Fitting a minibinder to an Aha1-like domain

The site posed a problem of mixed chemistry. Arginines and aspartates on the target called for complementary charges, while histidines, exposed backbone and a loop bearing a leucine offered a mixture of hydrogen bonding and nonpolar contact. A 90-residue helical minibinder had to accommodate all of these at once. The target was an Activator of Hsp90 ATPase homologue 1/2-like C-terminal domain-containing protein from the Rhizobium/Agrobacterium group. All structures and binding effects described here were computed, and none was measured.

Target sequence: MPASTIKVHVSHTYRVPPSVVYDAWLNPEIARRFLFATDDGHVIRADIDPHVGGRFFVVDRRPTGDAFHQGVFLELKRPQRMVFSFSVEEHDHNCDRVEINIEPLGGGSRLTLTHEMCAEWAEHEEKTRRGWAHVVAGLGRELEQQQMKATG

Starting binder: PSPEEERRLQRIEARDGMDELRGVVDLLAGYVAAKRAGKPVNRKDFETKVADFREVARSLLRNPELSEENRREVLESQAEVERLIELANQ

The predicted pose of the binder on its target:
């Protein structure tokens, strides 16, 4: 029987245009400050090759150990859309699929992230949602800090 | 996660939610100001921001780790957004 899937959805509203949001995901210097970062950890590696077929590898060092995040960019349409495979294993296996859409929203932007995962991983759905929710919120704080520097 | 870890995560989520709430309120106020100044505005964008605000506010008010101070701010923000909606309809 074909495996069913589940989709995790998060969204976030930003005060900056879609291009600024899009570029922050793909710039390692910015991304290391929010992408898979946790409050009690710090990102020690952010390798991002920002083109279709390029790989990313981000490591967050946490009190409980290093957390590995990797994937391959499947679609990159600046500034509104990116799609990538995703795995939390150190070695790439069958990866989940993540879609990000960024639309203009009255001088700002709205990011919608959808993570498609096999239904057999349903017990991880809430953890996955919470993780992405924190990532997109962290981007918001980082973008506000960047704007303050640019205007200050 | 342990009960202590769950409370820690909920506190992080409350902080994250308050940041988003404030940002969306600012964007809603910006729409009203632009409209009153006669600048071009997009009503669909305003409606989307209102929906986003309501979802964030609902999530925050369900969070048992939301501080009393922040709960008061969410309630005040709800009143402010209703005022902004009224102004946007004029």

In the starting model, the binder's first helix ran past the target's R130, H134 and R141 to its strand at H12 and T13. The second helix met the target's L105, G106 and R110. Each step mutated the best design so far and was compared with it.

Step 1 was Q10N+E20Q+A34R. Q10 had grazed the target's R130, E20 had rested on its H12 and hydrogen-bonded to its T13 backbone, and A34 had no steady contact. The modelled interface improved, and all three mutations were carried forward. N10 now hydrogen-bonded to R130, and Q20 both packed against H12 and hydrogen-bonded to it, while R34 had no steady partner. The amides may have suited these polar neighbors better, but the credit could not be divided.

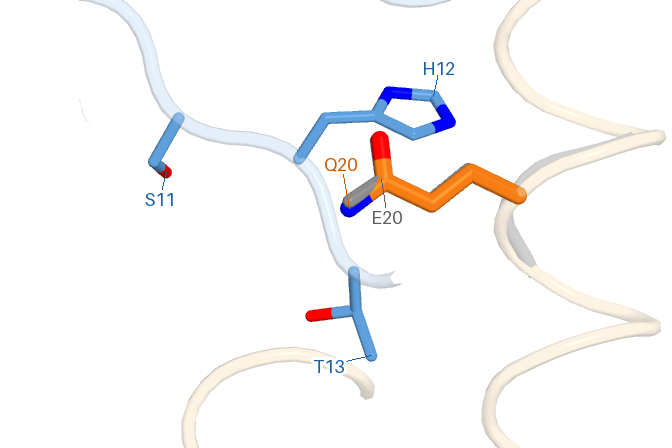
E20Q beside the target's S11, H12 and T13, with the old side chain in gray, the new one in orange and target residues in blue. Dashes in these pictures mark polar contacts in a single prediction; the text counts only contacts that most of the models share.

Step 2 tried L9A+D52E. L9 had packed against the target's R130, and D52 had hydrogen-bonded to its T13 while packing and forming a salt bridge with its R110. The predicted effect was strongly negative, and the pair was dropped. No reliable pose emerged. Alanine may have removed nonpolar support for the arginine, or glutamate may have overreached its partners.

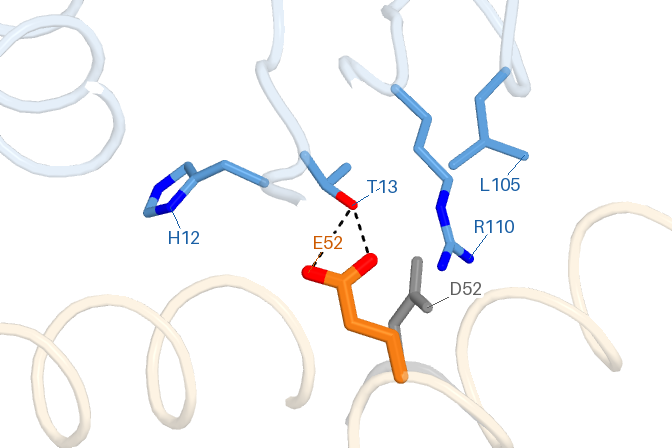
D52E with the target's H12, T13, L105 and R110.

In step 3, E6D+E13P changed two glutamates that formed salt bridges with the target's R130. This was predicted to impair binding severely and was rejected. The binder could not be placed with confidence. Aspartate shortens the reach of the charge, and proline both removes a charge and disrupts helical hydrogen bonding, so either could have been responsible.

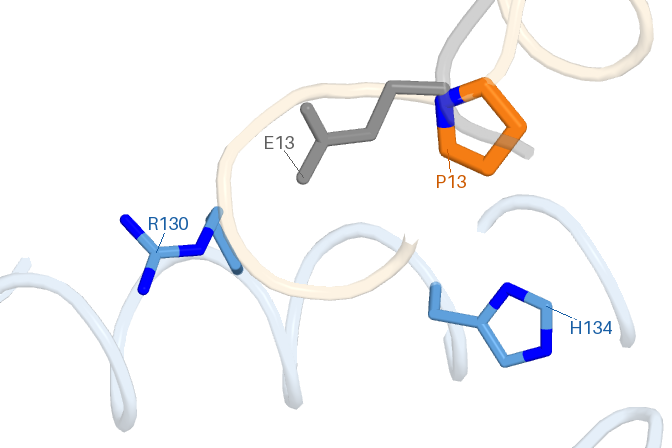
E13P near the target's R130 and H134.

Step 4 made D16S alone. D16 had hydrogen-bonded to the target's H134, lain against its A137 and formed a salt bridge with its R141. The mutation was predicted to destabilize the complex greatly and was discarded. The resulting pose was too uncertain to interpret. A short, neutral serine probably could not replace a carboxylate that served both histidine and arginine.

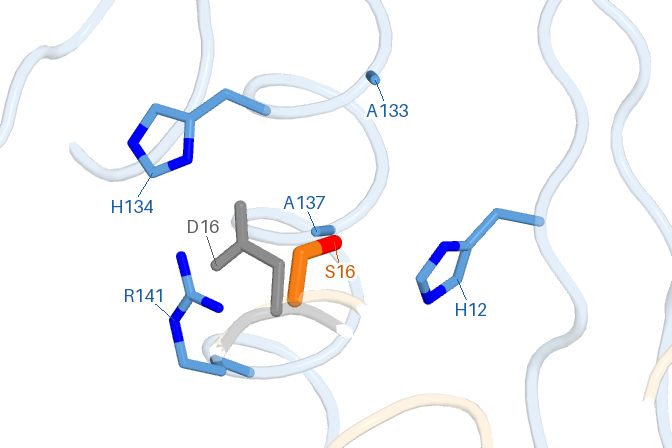
D16S laid onto the earlier design's pose, with the target's H12, A133, H134, A137 and R141.

Step 5, Q20P, replaced the glutamine that packed and hydrogen-bonded with the target's H12. The modelled interface deteriorated sharply, so glutamine stayed. No dependable binding arrangement was found. Proline lacks the side-chain amide and probably also distorted the first helix.

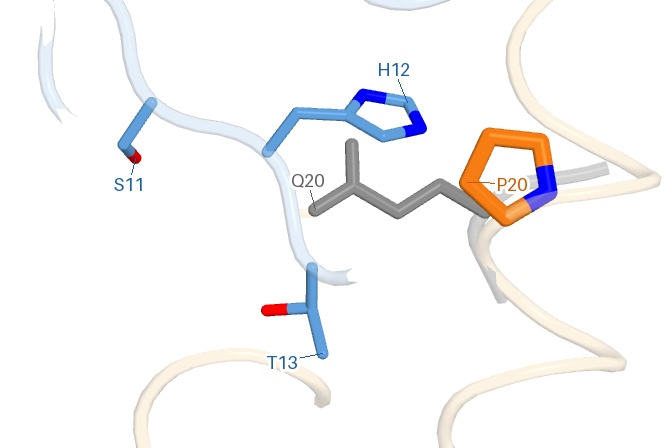
Q20P laid onto the earlier design's pose, with the target's S11, H12 and T13.

Step 6 combined D19E+D52F. D19 had formed a salt bridge with the target's R141, and D52 had engaged its T13 and R110. The predicted effect was heavily negative, and neither mutation was kept. The model did not settle on a trustworthy pose. Phenylalanine put a bulky ring where a hydrogen bond and an ion pair had been, a plausible cause, although the longer acid at 19 could also have contributed.

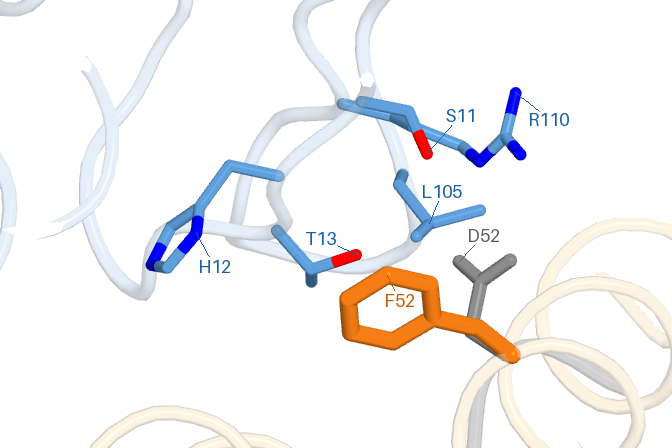
D52F laid onto the earlier design's pose, with the target's S11, H12, T13, L105 and R110.

Step 7 was K49I. The lysine had lain against the target's L105 and hydrogen-bonded to the backbone of its G106. The mutation was predicted to improve binding greatly and joined the best design so far. I49 kept the leucine contact and gave up the hydrogen bond. A branched hydrocarbon probably matched leucine better than a flexible, charged chain did, and a hydrogen bond exposed to water may be worth little.

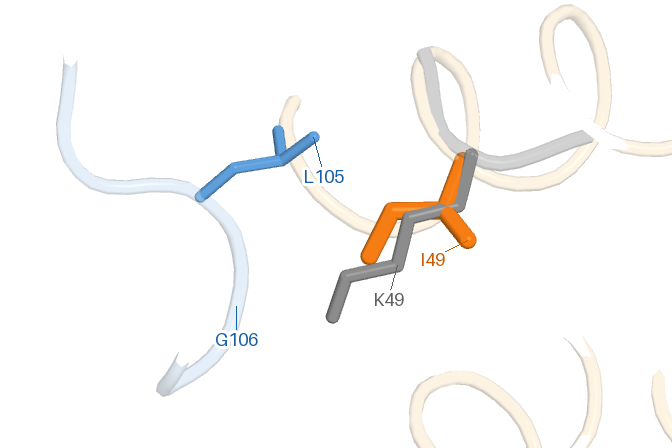
K49I beside the target's L105 and G106.

Step 8 introduced G23V+A88V. G23 had only brushed the target's R15, and A88, in the third helix, had no steady contact. The pair was predicted to stabilize the complex, and both were retained. V23 packed against the target's T13, Y14 and R15, while V88 still had no steady partner. The binder's Q20 gained packing and a backbone hydrogen bond at T13, though its L27 stopped packing on the target's R15. Filling the space left by glycine was the likelier explanation, but G23V was not tested alone.

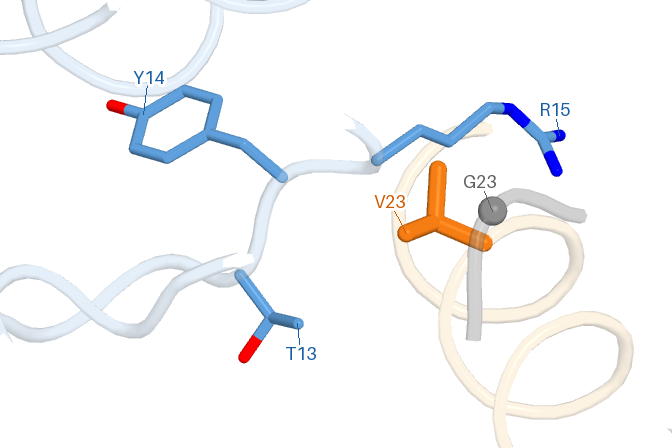
G23V with the target's T13, Y14 and R15.

In step 9, D26E lengthened an acid that packed and formed a salt bridge with the target's R15. The predicted effect was neutral, and aspartate remained. E26 made the same contacts, suggesting that the flexible arginine could accommodate either length.

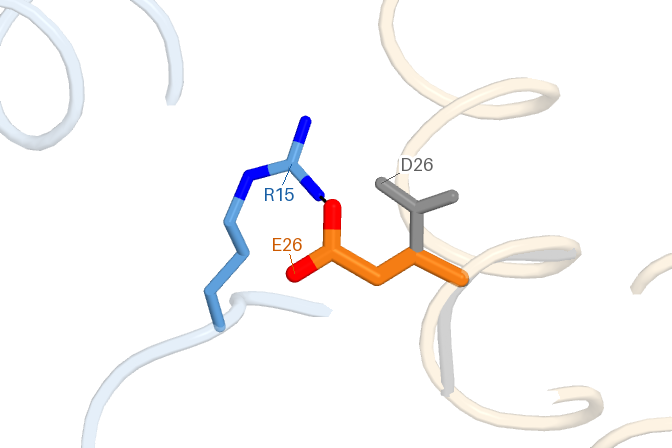
D26E beside the target's R15.

Step 10 tried Q20S+L27F. Q20 had packed and hydrogen-bonded at the target's H12 and T13, while L27 had lightly touched its T13, Y14, L105, G106 and G108. The modelled interface deteriorated greatly, and the pair was set aside. S20 scarcely reached H12. F27 packed on L105 and the binder's E13 gained packing on the target's R130, but V23 lost the target's Y14, V24 lost its T13, and D45 lost the hydrogen bond to its G106. Serine was probably too short, and the ring may have pushed neighboring residues off the surface.

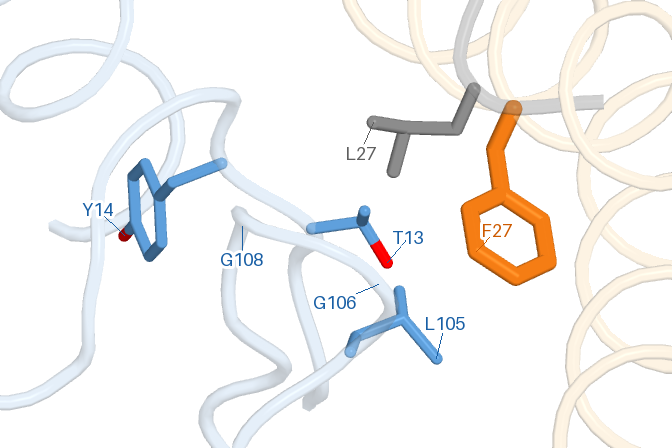
L27F among the target's T13, Y14, L105, G106 and G108.

Step 11 was R22V+D52E. R22 had made only glancing contact with the target's R15, and D52 still linked its T13 and R110. This was predicted to impair binding and was not adopted. V22 remained marginal. E52 kept the salt bridge and hydrogen-bonded to T13, including its backbone, but no longer packed on R110. The binder's Q20 and V23 lost packing along the target strand, perhaps because the longer acid shifted the fit. Since a pose survived here, L9A became more suspect in step 2, although the surrounding design had changed in between.

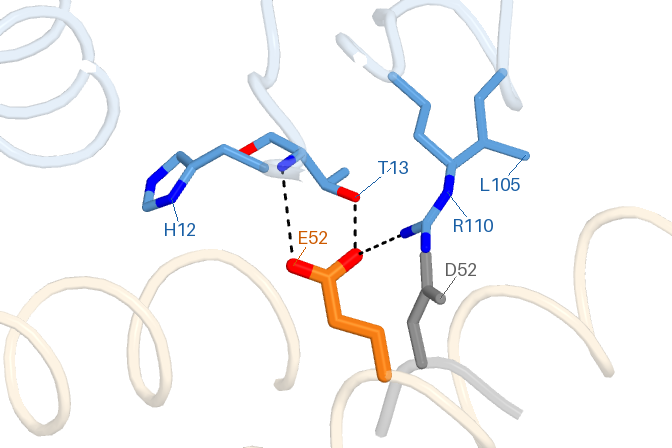
D52E shown with the target's H12, T13, L105 and R110.

Step 12 made R15K in the binder. This arginine had formed a salt bridge with the target's D39 while sitting close to the like charge of its R141. The modelled interface was essentially unchanged, and arginine stayed. K15 remained near R141 and lost the salt bridge, but the binder's R8 picked up D39, which may have compensated.

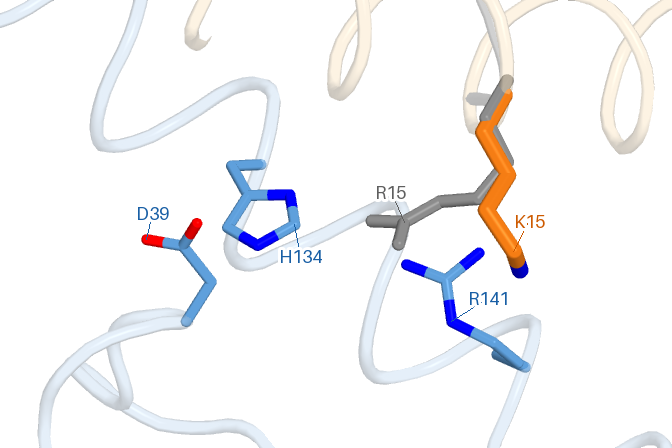
The binder's R15K with the target's D39, H134 and R141.

Step 13 combined R15M+D26S+D45E. The binder's R15 had paired with the target's D39, and D26 with the target's R15. D45 had packed on the target's L105 and hydrogen-bonded to its G106 backbone. The predicted effect was negative, and all three were dropped. M15 made only faint contacts, S26 replaced a salt bridge with a hydrogen bond, and E45 preserved the loop contacts. The binder's R8 again took up D39, and its D19 and Y31 gained packing, but V23 lost the target's T13. Removing the charge at 26 was a plausible cost, though it was not isolated.

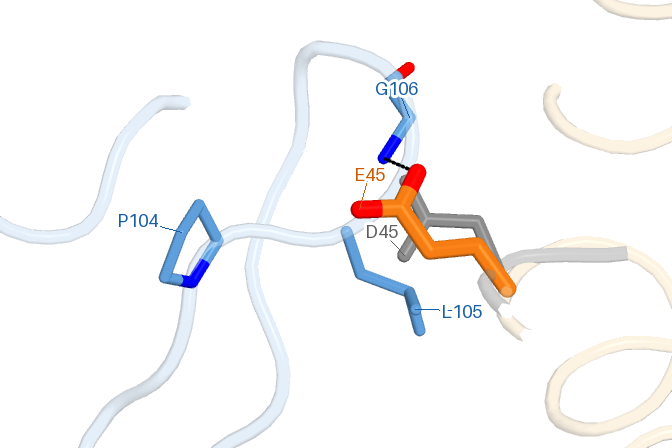
D45E beside the target's P104, L105 and G106.

In step 14, D45N replaced the aspartate at the target's L105 and G106 with its neutral amide. The mutation was predicted to destabilize the complex severely and was rejected. The binder moved to a different pose, with N45 against the target's L74 and R97 and hydrogen-bonded to R97 and the D96 backbone. Because glutamate had kept the original contacts, a carboxylate may be what held this position to the loop, although the contacts did not fully explain so large a shift.

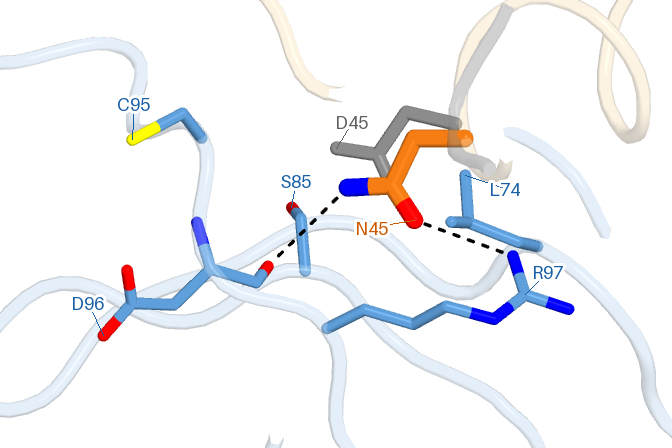
D45N with the old binder laid onto the variant's pose, near the target's L74, S85, C95, D96 and R97.

Step 15 was I12K+V24Y+R34S. I12 had packed against the target's D39 and H134, V24 against its T13, and R34 had by now acquired a hydrogen bond to its G106 backbone. The modelled interface deteriorated, and the set was discarded. K12 only skimmed its partners, Y24 still packed on T13, and S34 had no steady contact. The binder's N10 and D16 lost hydrogen bonds, and its R15 lost its salt bridge. Losing isoleucine's compact bulk may have loosened the first helix, but the other mutations could have shared the blame.

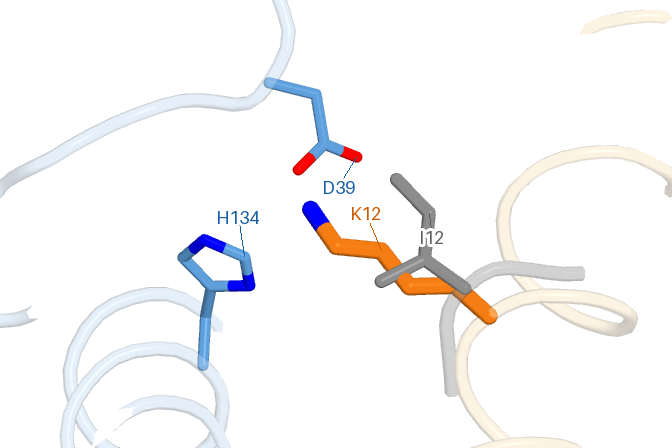
I12K near the target's D39 and H134.

The best design overall came from step 8 and carried Q10N+E20Q+G23V+A34R+K49I+A88V. It had a confidently modelled interface and was predicted to bind much better than the starting design.

Final binder: PSPEEERRLNRIEARDGMDQLRVVVDLLAGYVARKRAGKPVNRKDFETIVADFREVARSLLRNPELSEENRREVLESQAEVERLIELVNQ

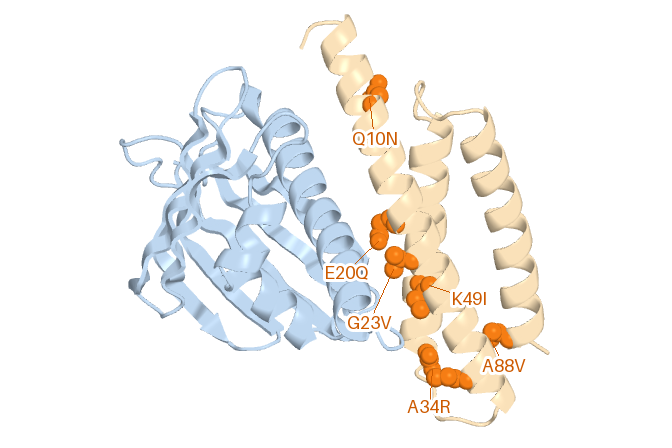
The whole final complex, with the target in pale blue, the binder in pale orange and side chains that differ from the start as orange spheres.

For this target, the predictions favored acids facing its arginines: the binder's E6 and E13 at R130, D16 and D19 at R141, D26 at R15, and D52 at R110. They also favored a carboxylate at binder position 45, beside the target's G106. The evidence was most direct for positions 16 and 45, which were changed alone. Position 26 accepted either acid, and binder position 15 accepted arginine or lysine, with R8 also available to the target's D39 and D40.

Between the charges, the models favored aliphatic side chains, most clearly I49 against the target's L105. With less certainty they supported V23 on the target strand, L9 against the target's R130 and I12 against its H134, along with a glutamine at 20 to reach its H12 and T13. They disfavored neutralizing D16 or D45 and placing proline in the first helix. Shortening L9 or Q20, or enlarging L27 or D52, also looked risky, though these changes were seen only in combination with others.